How does an antibody grip a surface where acidic side chains lie beside small nonpolar patches, mostly on loops? This site on a TIGR04076 family protein poses that problem: covering a nonpolar patch is favorable, but taking water from a nearby charge has a cost. Every structure and binding outcome described here is computed rather than measured.

Target sequence: MTGKSEVRITVLKKLNSKEIFGDSPPLGENVKACPVYEVGQEFIVGEDGEMPEGFCHWAWNDLYKIITALRYGATWEPGTKEKGATVHCCTDGLRPVIFKLERV

Starting antibody Fv: VH: QVQLQQSGPRLVRPSQTLSLTCAISGDSDDDYVYIYSWIRQSPSRGLEWLGRTYDYPGMGDDYAVSVKSRITVNPDTSRNQFTLQLNSVTPEDTALYYCARNRFYAKGSYYRLDYWGQGTLVTVSS VL: QSALTQPASVSGSPGQSITISCTGTSSDPRFLEPISWYQQHPDKAPKVLLYEVSKRPSGVSSRFSGSKSGNTASLTISGLQAEDQADYHCSSYLRRVGFVFGGGTKLTVL

This is the structural model for those sequences.
């Protein structure tokens, strides 16, 4: 059966501005890492394709097209040894969160 | 100690807007995301969750289907409070209204309601 | 009516154990994974007793325990005391709906 698949989102890393910019943050102040997630946290996007509870709407917007492509069977050949998996981040330039996205 | 103090009118006429305020005293830790909720209670319906909002951009609001078209929950972090607006009330909106706050727990419970206000009995009648 | 059904009342004598049930209308066993229990004394706001079926917040007596089986979650109060006389509410969370509460159970200590 060639239906839509589920996708697992895993929080791989949370960066803060000091890690990225050191003592010279571009807006004059360091910011702490994103408070929404813990490293290692997992979310499941079910067959209905809906945003999982507790997920940031902005990160969902950033990842939506990649998640949808994964649900429909996309594979990215360059840069990964795992079929049906990829790594992306939210678009917060001061404290980005890095996610693994994988078809399950 | 976190304490929630409610204020607002006790009598509202049908078709008007019910507005309640919940003031929070005690320290918040900006390392955490907090969730602000409203719940009401009546003899015929029991406890009924109405909606919630987060004190972090991007987390969105979430409202009960039964009131979704009429409700707004607004945080006011500069005044350490949040509000409920429920438009177009009817006598069926008569209830004891509670506010609540809890910390968002990554991997944890799905928004257990840790701290509650004292309750405000609101009567909707002509 | 409610997605969670509780008995309207339960009674017991001091020292006994009693159990309050909370039954979901869905056959999906994951519906009850976020189940929480609240105790409410007269004229007071509810207070959380248990969350995620069986976990206790700090300060809640170990006399309160929780479990689930199939589509039913249970709150058990052992060593029943007069102060346990209260209303007890179960709640869960449904995606796209929000929090749902059971109808409540009045516990009488005889």
């Amino acid at each position: 059966m060639t239906g839509k698949s589920e996708v697992r989102i895993t929080v791989l890393k949370k960066l803060n501005s000091k890690e990225i910019f050191g003592d010279s943050p571009p807006l004059g102040e360091n910011v702490k890492a994103c408070p929404v997630y813990e490293v290692g946290q997992e979310f499941i996007v079910g067959e209905d394709g809906e945003m999982p509870e507790g997920f940031c709407h902005w990160a969902w917007n950033d990842l939506y097209k990649i998640i949808t492509a994964l649900r429909y069977g996309a594979t990215w050949e360059p840069g990964t040894k795992e079929k049906g998996a990829t790594v992306h981040c939210c678009t917060d330039g001061l404290r980005p969160v890095i996610f693994k996205l994988e078809r399950v | 100690q976190v304490q929630l103090q409610q204020s607002g009118p006790r009598l509202v006429r049908p078709s008007q807007t019910l507005s309640l305020t919940c003031a929070i005293s005690g320290d918040s830790d900006d390392d955490y995301v907090y969730i602000y909720s409203w719940i009401r209670q009546s003899p015929s319906r029991g406890l009924e969750w109405l909606g919630r909002t987060y004190d972090y951009p991007g987390m969105g609001d979430d409202y009960a289907v039964s009131v979704k078209s009429r409700i707004t929950v607004n945080p006011d972090t500069s005044r350490n409070q949040f509000t409920l607006q429920l438009n177009s009330v009817t006598p069926e909106d008569t209830a004891l209204y509670y506010c609540a706050r809890n910390r968002f727990y990554a991997k944890g419970s799905y928004y257990r309601l840790d701290y509650w206000g004292q309750g405000t009995l609101v009567t909707v009648s002509s | 009516q409610s997605a969670l059904t509780q008995p309207a009342s339960v009674s017991g004598s001091p020292g006994q154990s009693i159990t309050i049930s909370c039954t979901g209308t869905s056959s999906d066993p994951r519906f009850l994974e976020p189940i929480s229990w609240y105790q409410q004394h007269p004229d007071k706001a509810p207070k959380v007793l248990l969350y995620e079926v069986s976990k206790r917040p700090s300060g809640v007596s170990s006399r309160f325990s929780g479990s689930k089986s199939g589509n039913t979650a249970s709150l058990t109060i052992s060593g029943l005391q007069a102060e346990d006389q209260a209303d007890y509410h179960c709640s869960s969370y449904l995606r796209r709906v929000g929090f749902v509460f059971g109808g409540g159970t009045k516990l009488t200590v005889l």

Binder residues are marked HC (heavy chain) or LC (light chain), and unmarked residues belong to the target. Numbering is sequential along each chain. Each mutant is made from, and compared with, the working design, meaning the best so far.

Is the HC A106P mutant expected to keep, gain or lose binding?

Prediction: Likely to gain binding. In CDR-H3, alanine touches only E38, whereas proline lies against V36, Y37 and E38. Its ring plausibly adds packing surface while stiffening the loop. Although HC D30 loses its salt bridge to K32, this becomes the working design.

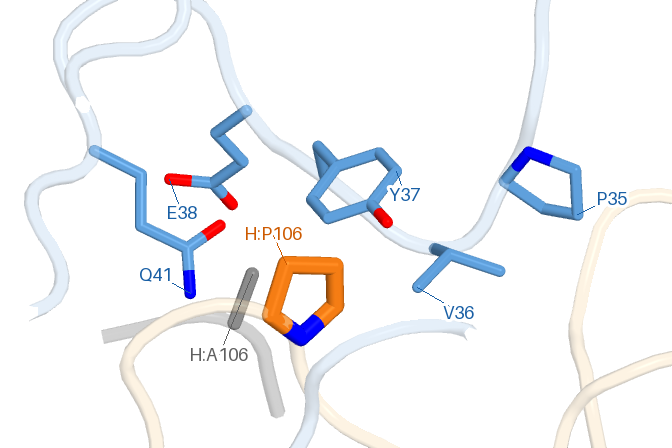
HC A106P beside target P35, V36, Y37, E38 and Q41, with the old side chain gray, the new one orange and target residues blue. These views use one predicted model apiece and draw its polar contacts as dashes; some don't hold up in repeat predictions, and the text doesn't count them.

Does binding survive HC P106L + HC K107Y + LC R96H intact?

Prediction: No, it weakens greatly, and the mutant cannot be placed reliably on the target. CDR-H3 gives up the proline and a lysine that rests against Q41 and pairs with E38, a charge tyrosine cannot balance. LC R96, in CDR-L3, only grazes D48 and E50, so the HC substitutions are likelier culprits, though neither is isolated.

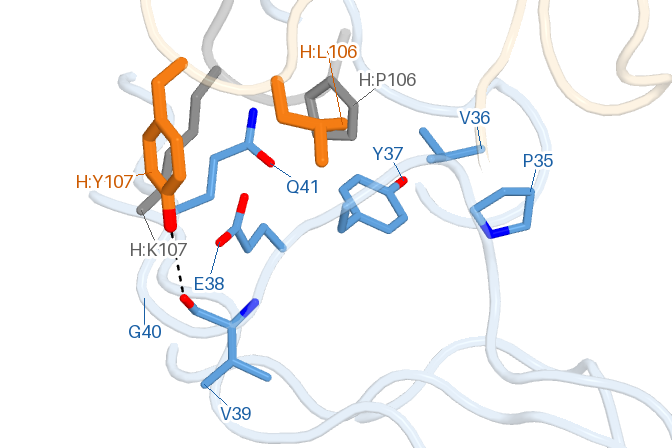
HC P106L + HC K107Y along target P35 through Q41.

Is binding worse or better with HC Y110F + LC Y93E?

Prediction: Far worse, with no dependable bound structure. In CDR-H3, HC Y110 hydrogen-bonds to the G54 backbone, and phenylalanine lacks its hydroxyl. In CDR-L3, LC Y93 packs against and hydrogen-bonds to E53, which glutamate would probably repel. Either substitution could be responsible.

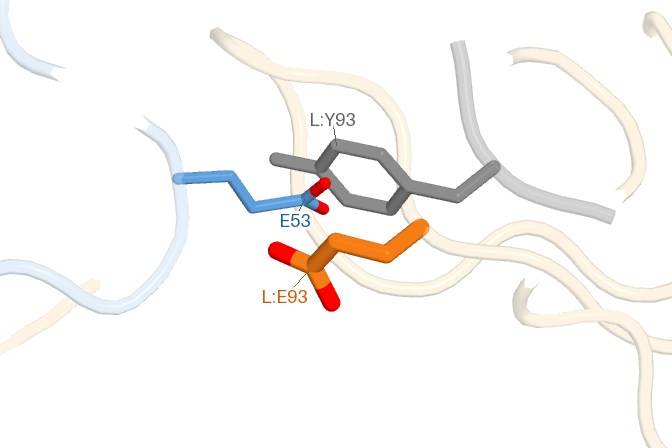
LC Y93E beside target E53.

Does HC Y56M + HC G58L + HC P106Q damage the interface?

Prediction: Yes, binding likely suffers badly, and no clear binding mode emerges. In CDR-H2, the ring covering P35 and V36 disappears, and leucine replaces a glycine whose backbone bonds to that of H57. CDR-H3 also trades its snug proline for flexible, polar glutamine. These effects cannot be separated.

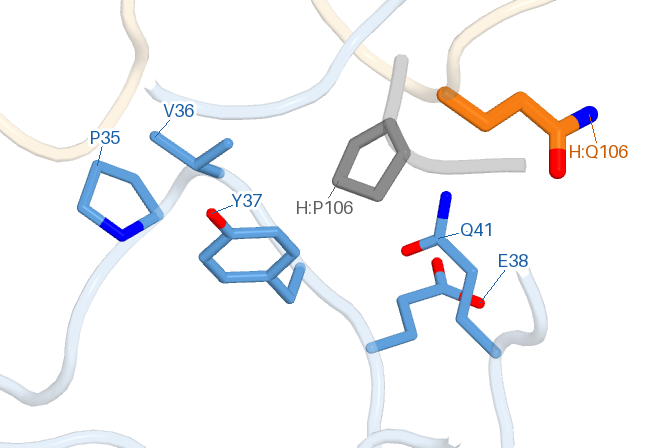
HC P106Q, overlaid on the working design's pose, near target V36, Y37, E38 and Q41.

Should we expect LC R95K + LC R96K to keep, gain or lose binding?

Prediction: Likely to lose a great deal, leaving the complex uncertain. LC R95 in CDR-L3 forms salt bridges with D48 and E50, which its neighbor only brushes. Lysine preserves the charge, so arginine's reach or broad hydrogen-bonding head may matter here.

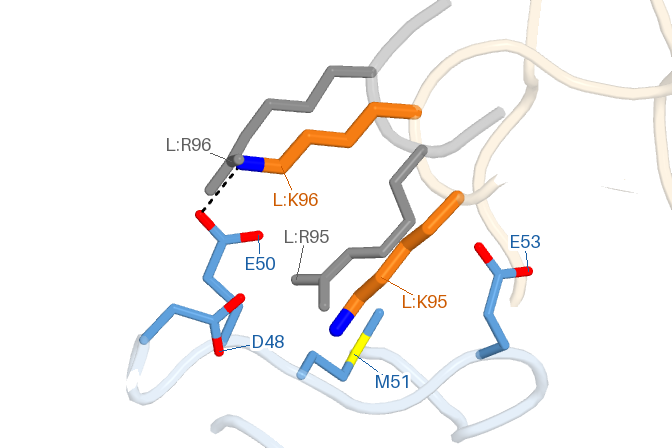
LC R95K + LC R96K near target D48, E50, M51 and E53.

Does binding come through HC M59E + HC G60H intact?

Prediction: No, it weakens sharply, and no trustworthy arrangement is found. HC M59 in CDR-H2 nestles against V36, G54, F55 and C56, where a glutamate would probably be costly to bury. HC G60 scarcely reaches H57, and the histidine's share of the loss is unknown.

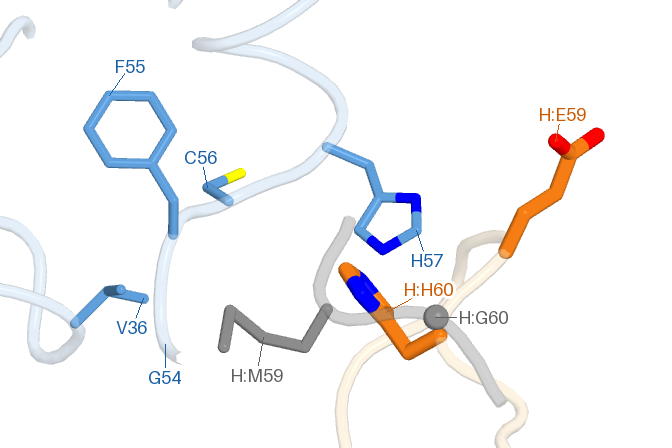
HC M59E + HC G60H, overlaid on the working design's pose, near target V36 and G54 through H57.

Does LC L94D make binding worse or better?

Prediction: Much worse, with the antibody's placement unresolved. This CDR-L3 leucine has no consistent target contact, so contacts do not explain the result. Aspartate might disturb the loop or bring unwelcome charge toward an acidic surface.

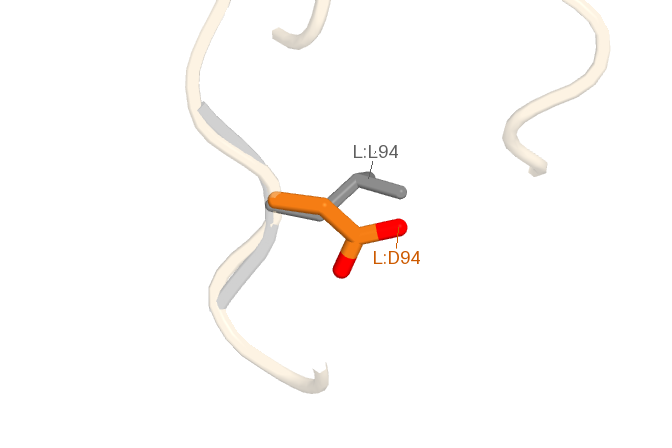
LC L94D, overlaid on the working design's pose, with no target residue close enough to draw.

Can you tell whether HC Y56L + HC M59V harms the interface?

Prediction: Yes, binding likely suffers severely, and no credible complex forms in the model. Both CDR-H2 replacements are nonpolar but smaller. They may fall short of P35, V36 and the G54 to C56 stretch, suggesting that hydrophobicity alone is insufficient.

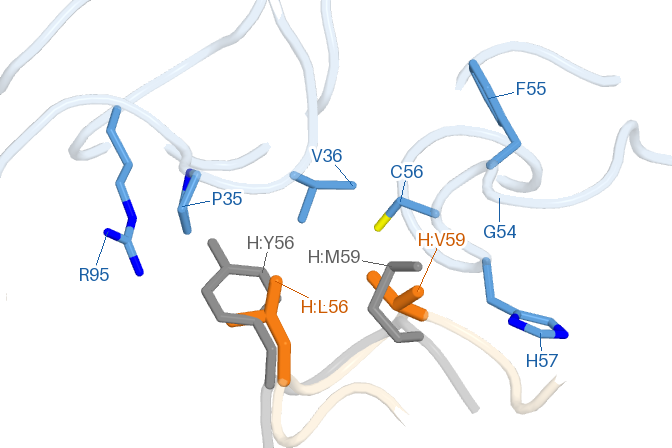
HC Y56L + HC M59V near target P35, V36 and G54 through H57.

Will HC K107R + HC Y111H + HC D114A keep, gain or lose binding?

Prediction: Likely to gain binding. Arginine retains the lysine's packing and E38 salt bridge, and adds a hydrogen bond to the V39 backbone. Histidine hydrogen-bonds to E53, which tyrosine only skims, while HC position 114 has no steady contact in either form. Elsewhere, HC P106 gains a backbone hydrogen bond to Q41, and LC Y93 loses its hydrogen bond to E53. No single substitution can claim the credit, and all three CDR-H3 changes enter the working design.

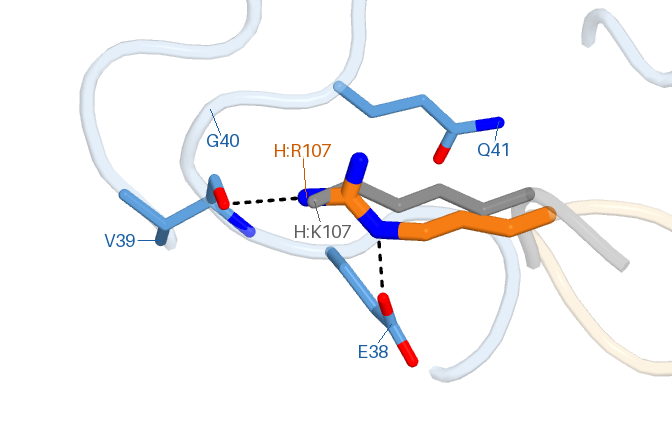
HC K107R beside target E38, V39, G40 and Q41.

Does binding survive HC P57F + HC H111R intact?

Prediction: No, it weakens. Phenylalanine in CDR-H2 rests on W58 as proline does, and arginine turns the E53 hydrogen bond into a salt bridge. These reasonable-looking contacts leave the decline unexplained.

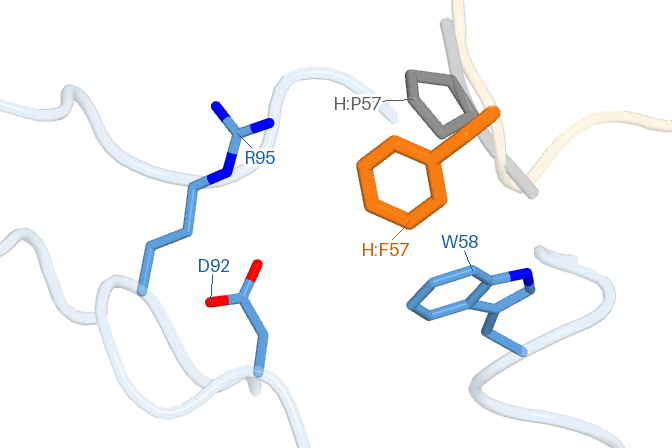
HC P57F near target W58, D92 and R95.

Is binding worse or better with HC G58M + HC F104M + LC R96K?

Prediction: Worse. HC M58 keeps the H57 backbone bond and adds packing against C56 and W58, while LC K96 pairs with D48 as well as E50. However, HC position 104 in CDR-H3 loses V36, HC P57 loses W58, and HC P106 loses V36 and Y37. The new contacts, including others gained elsewhere, apparently fail to repay that lost packing.

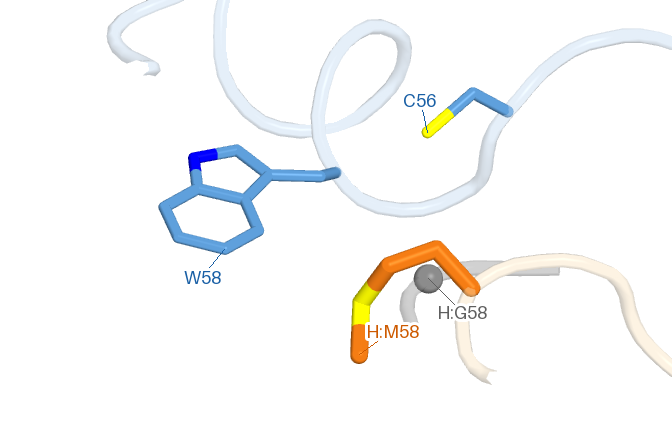
HC G58M beside target C56 and W58.

Would HC Y56G + HC Y110H damage the interface?

Prediction: Yes, binding likely suffers heavily, and the bound geometry becomes unreliable. Glycine leaves no side chain to cover P35 and V36. HC Y110 now only grazes E53 and G54, so the missing CDR-H2 ring is the more plausible cause.

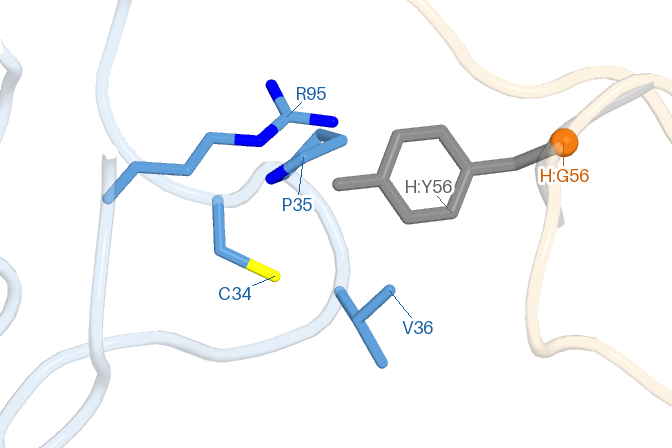
HC Y56G near target C34, P35, V36 and R95.

Is HC G60Y expected to keep, gain or lose binding?

Prediction: Likely to keep it. Where glycine hardly meets H57, tyrosine packs against H57 and W58, hydrogen-bonds to W58 and makes a backbone bond to H57. HC Y110 gains packing on E53, but HC P106 loses its Q41 bond. The extra contact brings no clear benefit, and the working design retains glycine.

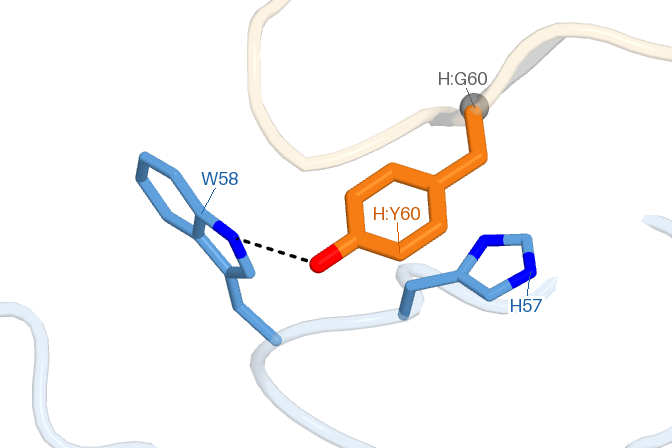
HC G60Y beside target H57 and W58.

Does binding stay intact with HC P57F alone?

Prediction: No, it weakens. Contact with W58 persists and HC G60 gains a backbone bond to H57, but HC M59 slips off C56. Proline may shape CDR-H2 to seat its neighbors. This substitution could thus account for the earlier loss alongside HC H111R, whose own effect remains unknown.

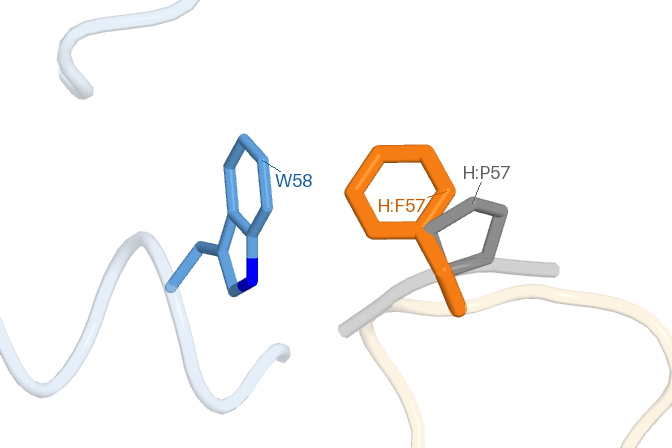
HC P57F beside target W58.

Does HC F104L + HC P106S leave binding worse or better?

Prediction: Worse. Leucine keeps V36 but loses G54, and serine retains only a faint touch on E38. HC R107 also loses its E38 salt bridge and its packing against E38 and Q41. New packing by HC V33 and HC Y105 seems unable to offset a loosened CDR-H3.

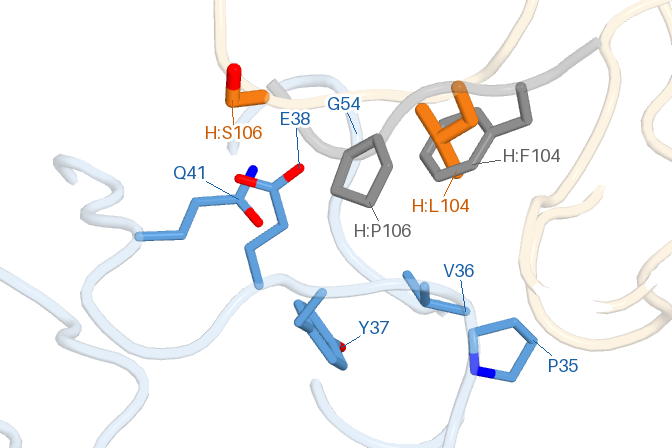
HC F104L + HC P106S near target V36, Y37, E38, Q41 and G54.

Is the interface damaged by HC Y56F + LC P34R?

Prediction: No, binding likely benefits. Phenylalanine still covers P35 and V36, suggesting the hydroxyl is dispensable. In CDR-L1, arginine replaces a proline with no lasting target contact and forms a salt bridge with E53, although LC Y93 stops packing there. The charge pair is an attractive explanation but is not tested alone. Both substitutions join the working design.

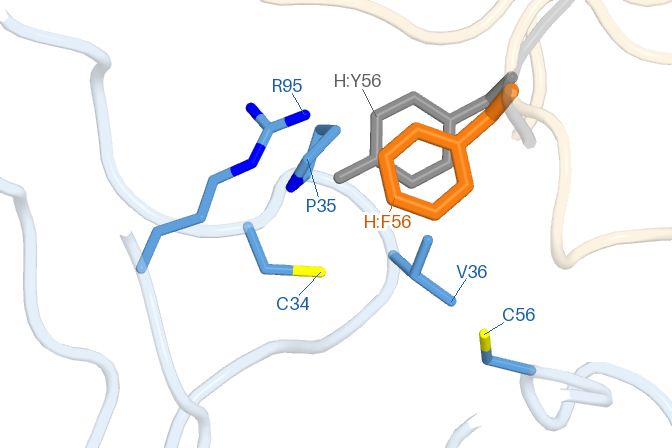
HC Y56F near target C34, P35, V36, C56 and R95.

Would you expect HC M59I + LC R34H to keep, gain or lose binding?

Prediction: Likely to lose binding by a wide margin. Isoleucine holds only V36, giving up methionine's contacts with G54 and C56 and its backbone bond to H57. Histidine, shorter than arginine and mostly neutral, loses the E53 salt bridge. Both losses may contribute, despite new packing of LC R95 against P52.

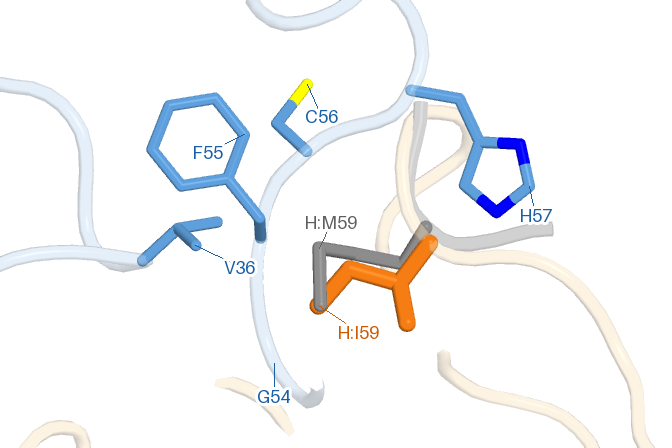
HC M59I near target V36 and G54 through H57.

Does binding survive HC P106A intact?

Prediction: No, it weakens. Alanine still touches Y37 and E38 but loses V36 and the backbone bond to Q41. This reversal again favors proline, now in a changed background, so proline stays.

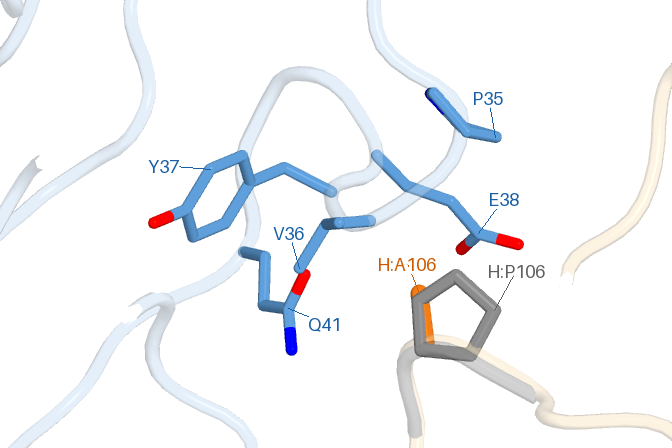
HC P106A beside target P35, V36, Y37, E38 and Q41.

The best design overall carries HC Y56F + HC A106P + HC K107R + HC Y111H + HC D114A + LC P34R. It is predicted to bind far better than the start, with moderate confidence in its modelled interface.

Final sequence: VH: QVQLQQSGPRLVRPSQTLSLTCAISGDSDDDYVYIYSWIRQSPSRGLEWLGRTYDFPGMGDDYAVSVKSRITVNPDTSRNQFTLQLNSVTPEDTALYYCARNRFYPRGSYHRLAYWGQGTLVTVSS VL: QSALTQPASVSGSPGQSITISCTGTSSDPRFLERISWYQQHPDKAPKVLLYEVSKRPSGVSSRFSGSKSGNTASLTISGLQAEDQADYHCSSYLRRVGFVFGGGTKLTVL

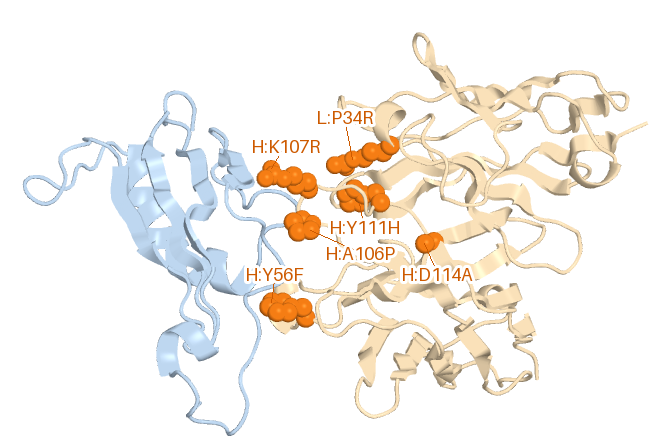
The whole final complex, with the target pale blue, the binder pale orange and side chains that differ from the start as orange spheres.

What, then, does this target want? The predictions most directly favor proline at HC 106, against V36 through E38, and at HC 57, against W58. With less certainty, because the evidence comes from combined substitutions, they favor an aromatic ring at HC 56 over P35 and V36, long, unbranched methionine at HC 59, and phenylalanine at HC 104 against V36.

Around that nonpolar center, they favor positive charges and hydrogen-bond donors facing the acids: arginine at HC 107 for E38, histidine at HC 111 and arginine at LC 34 for E53, and the arginine pair at LC 95 and 96 near E50 through E53. They argue against shrinking the CDR-H2 packing residues to small aliphatic ones, introducing acids into CDR-L3 or at HC 59, and exchanging both CDR-L3 arginines for lysine. Added bulk at HC 60 is tolerated, but more contact alone does not mean better predicted binding.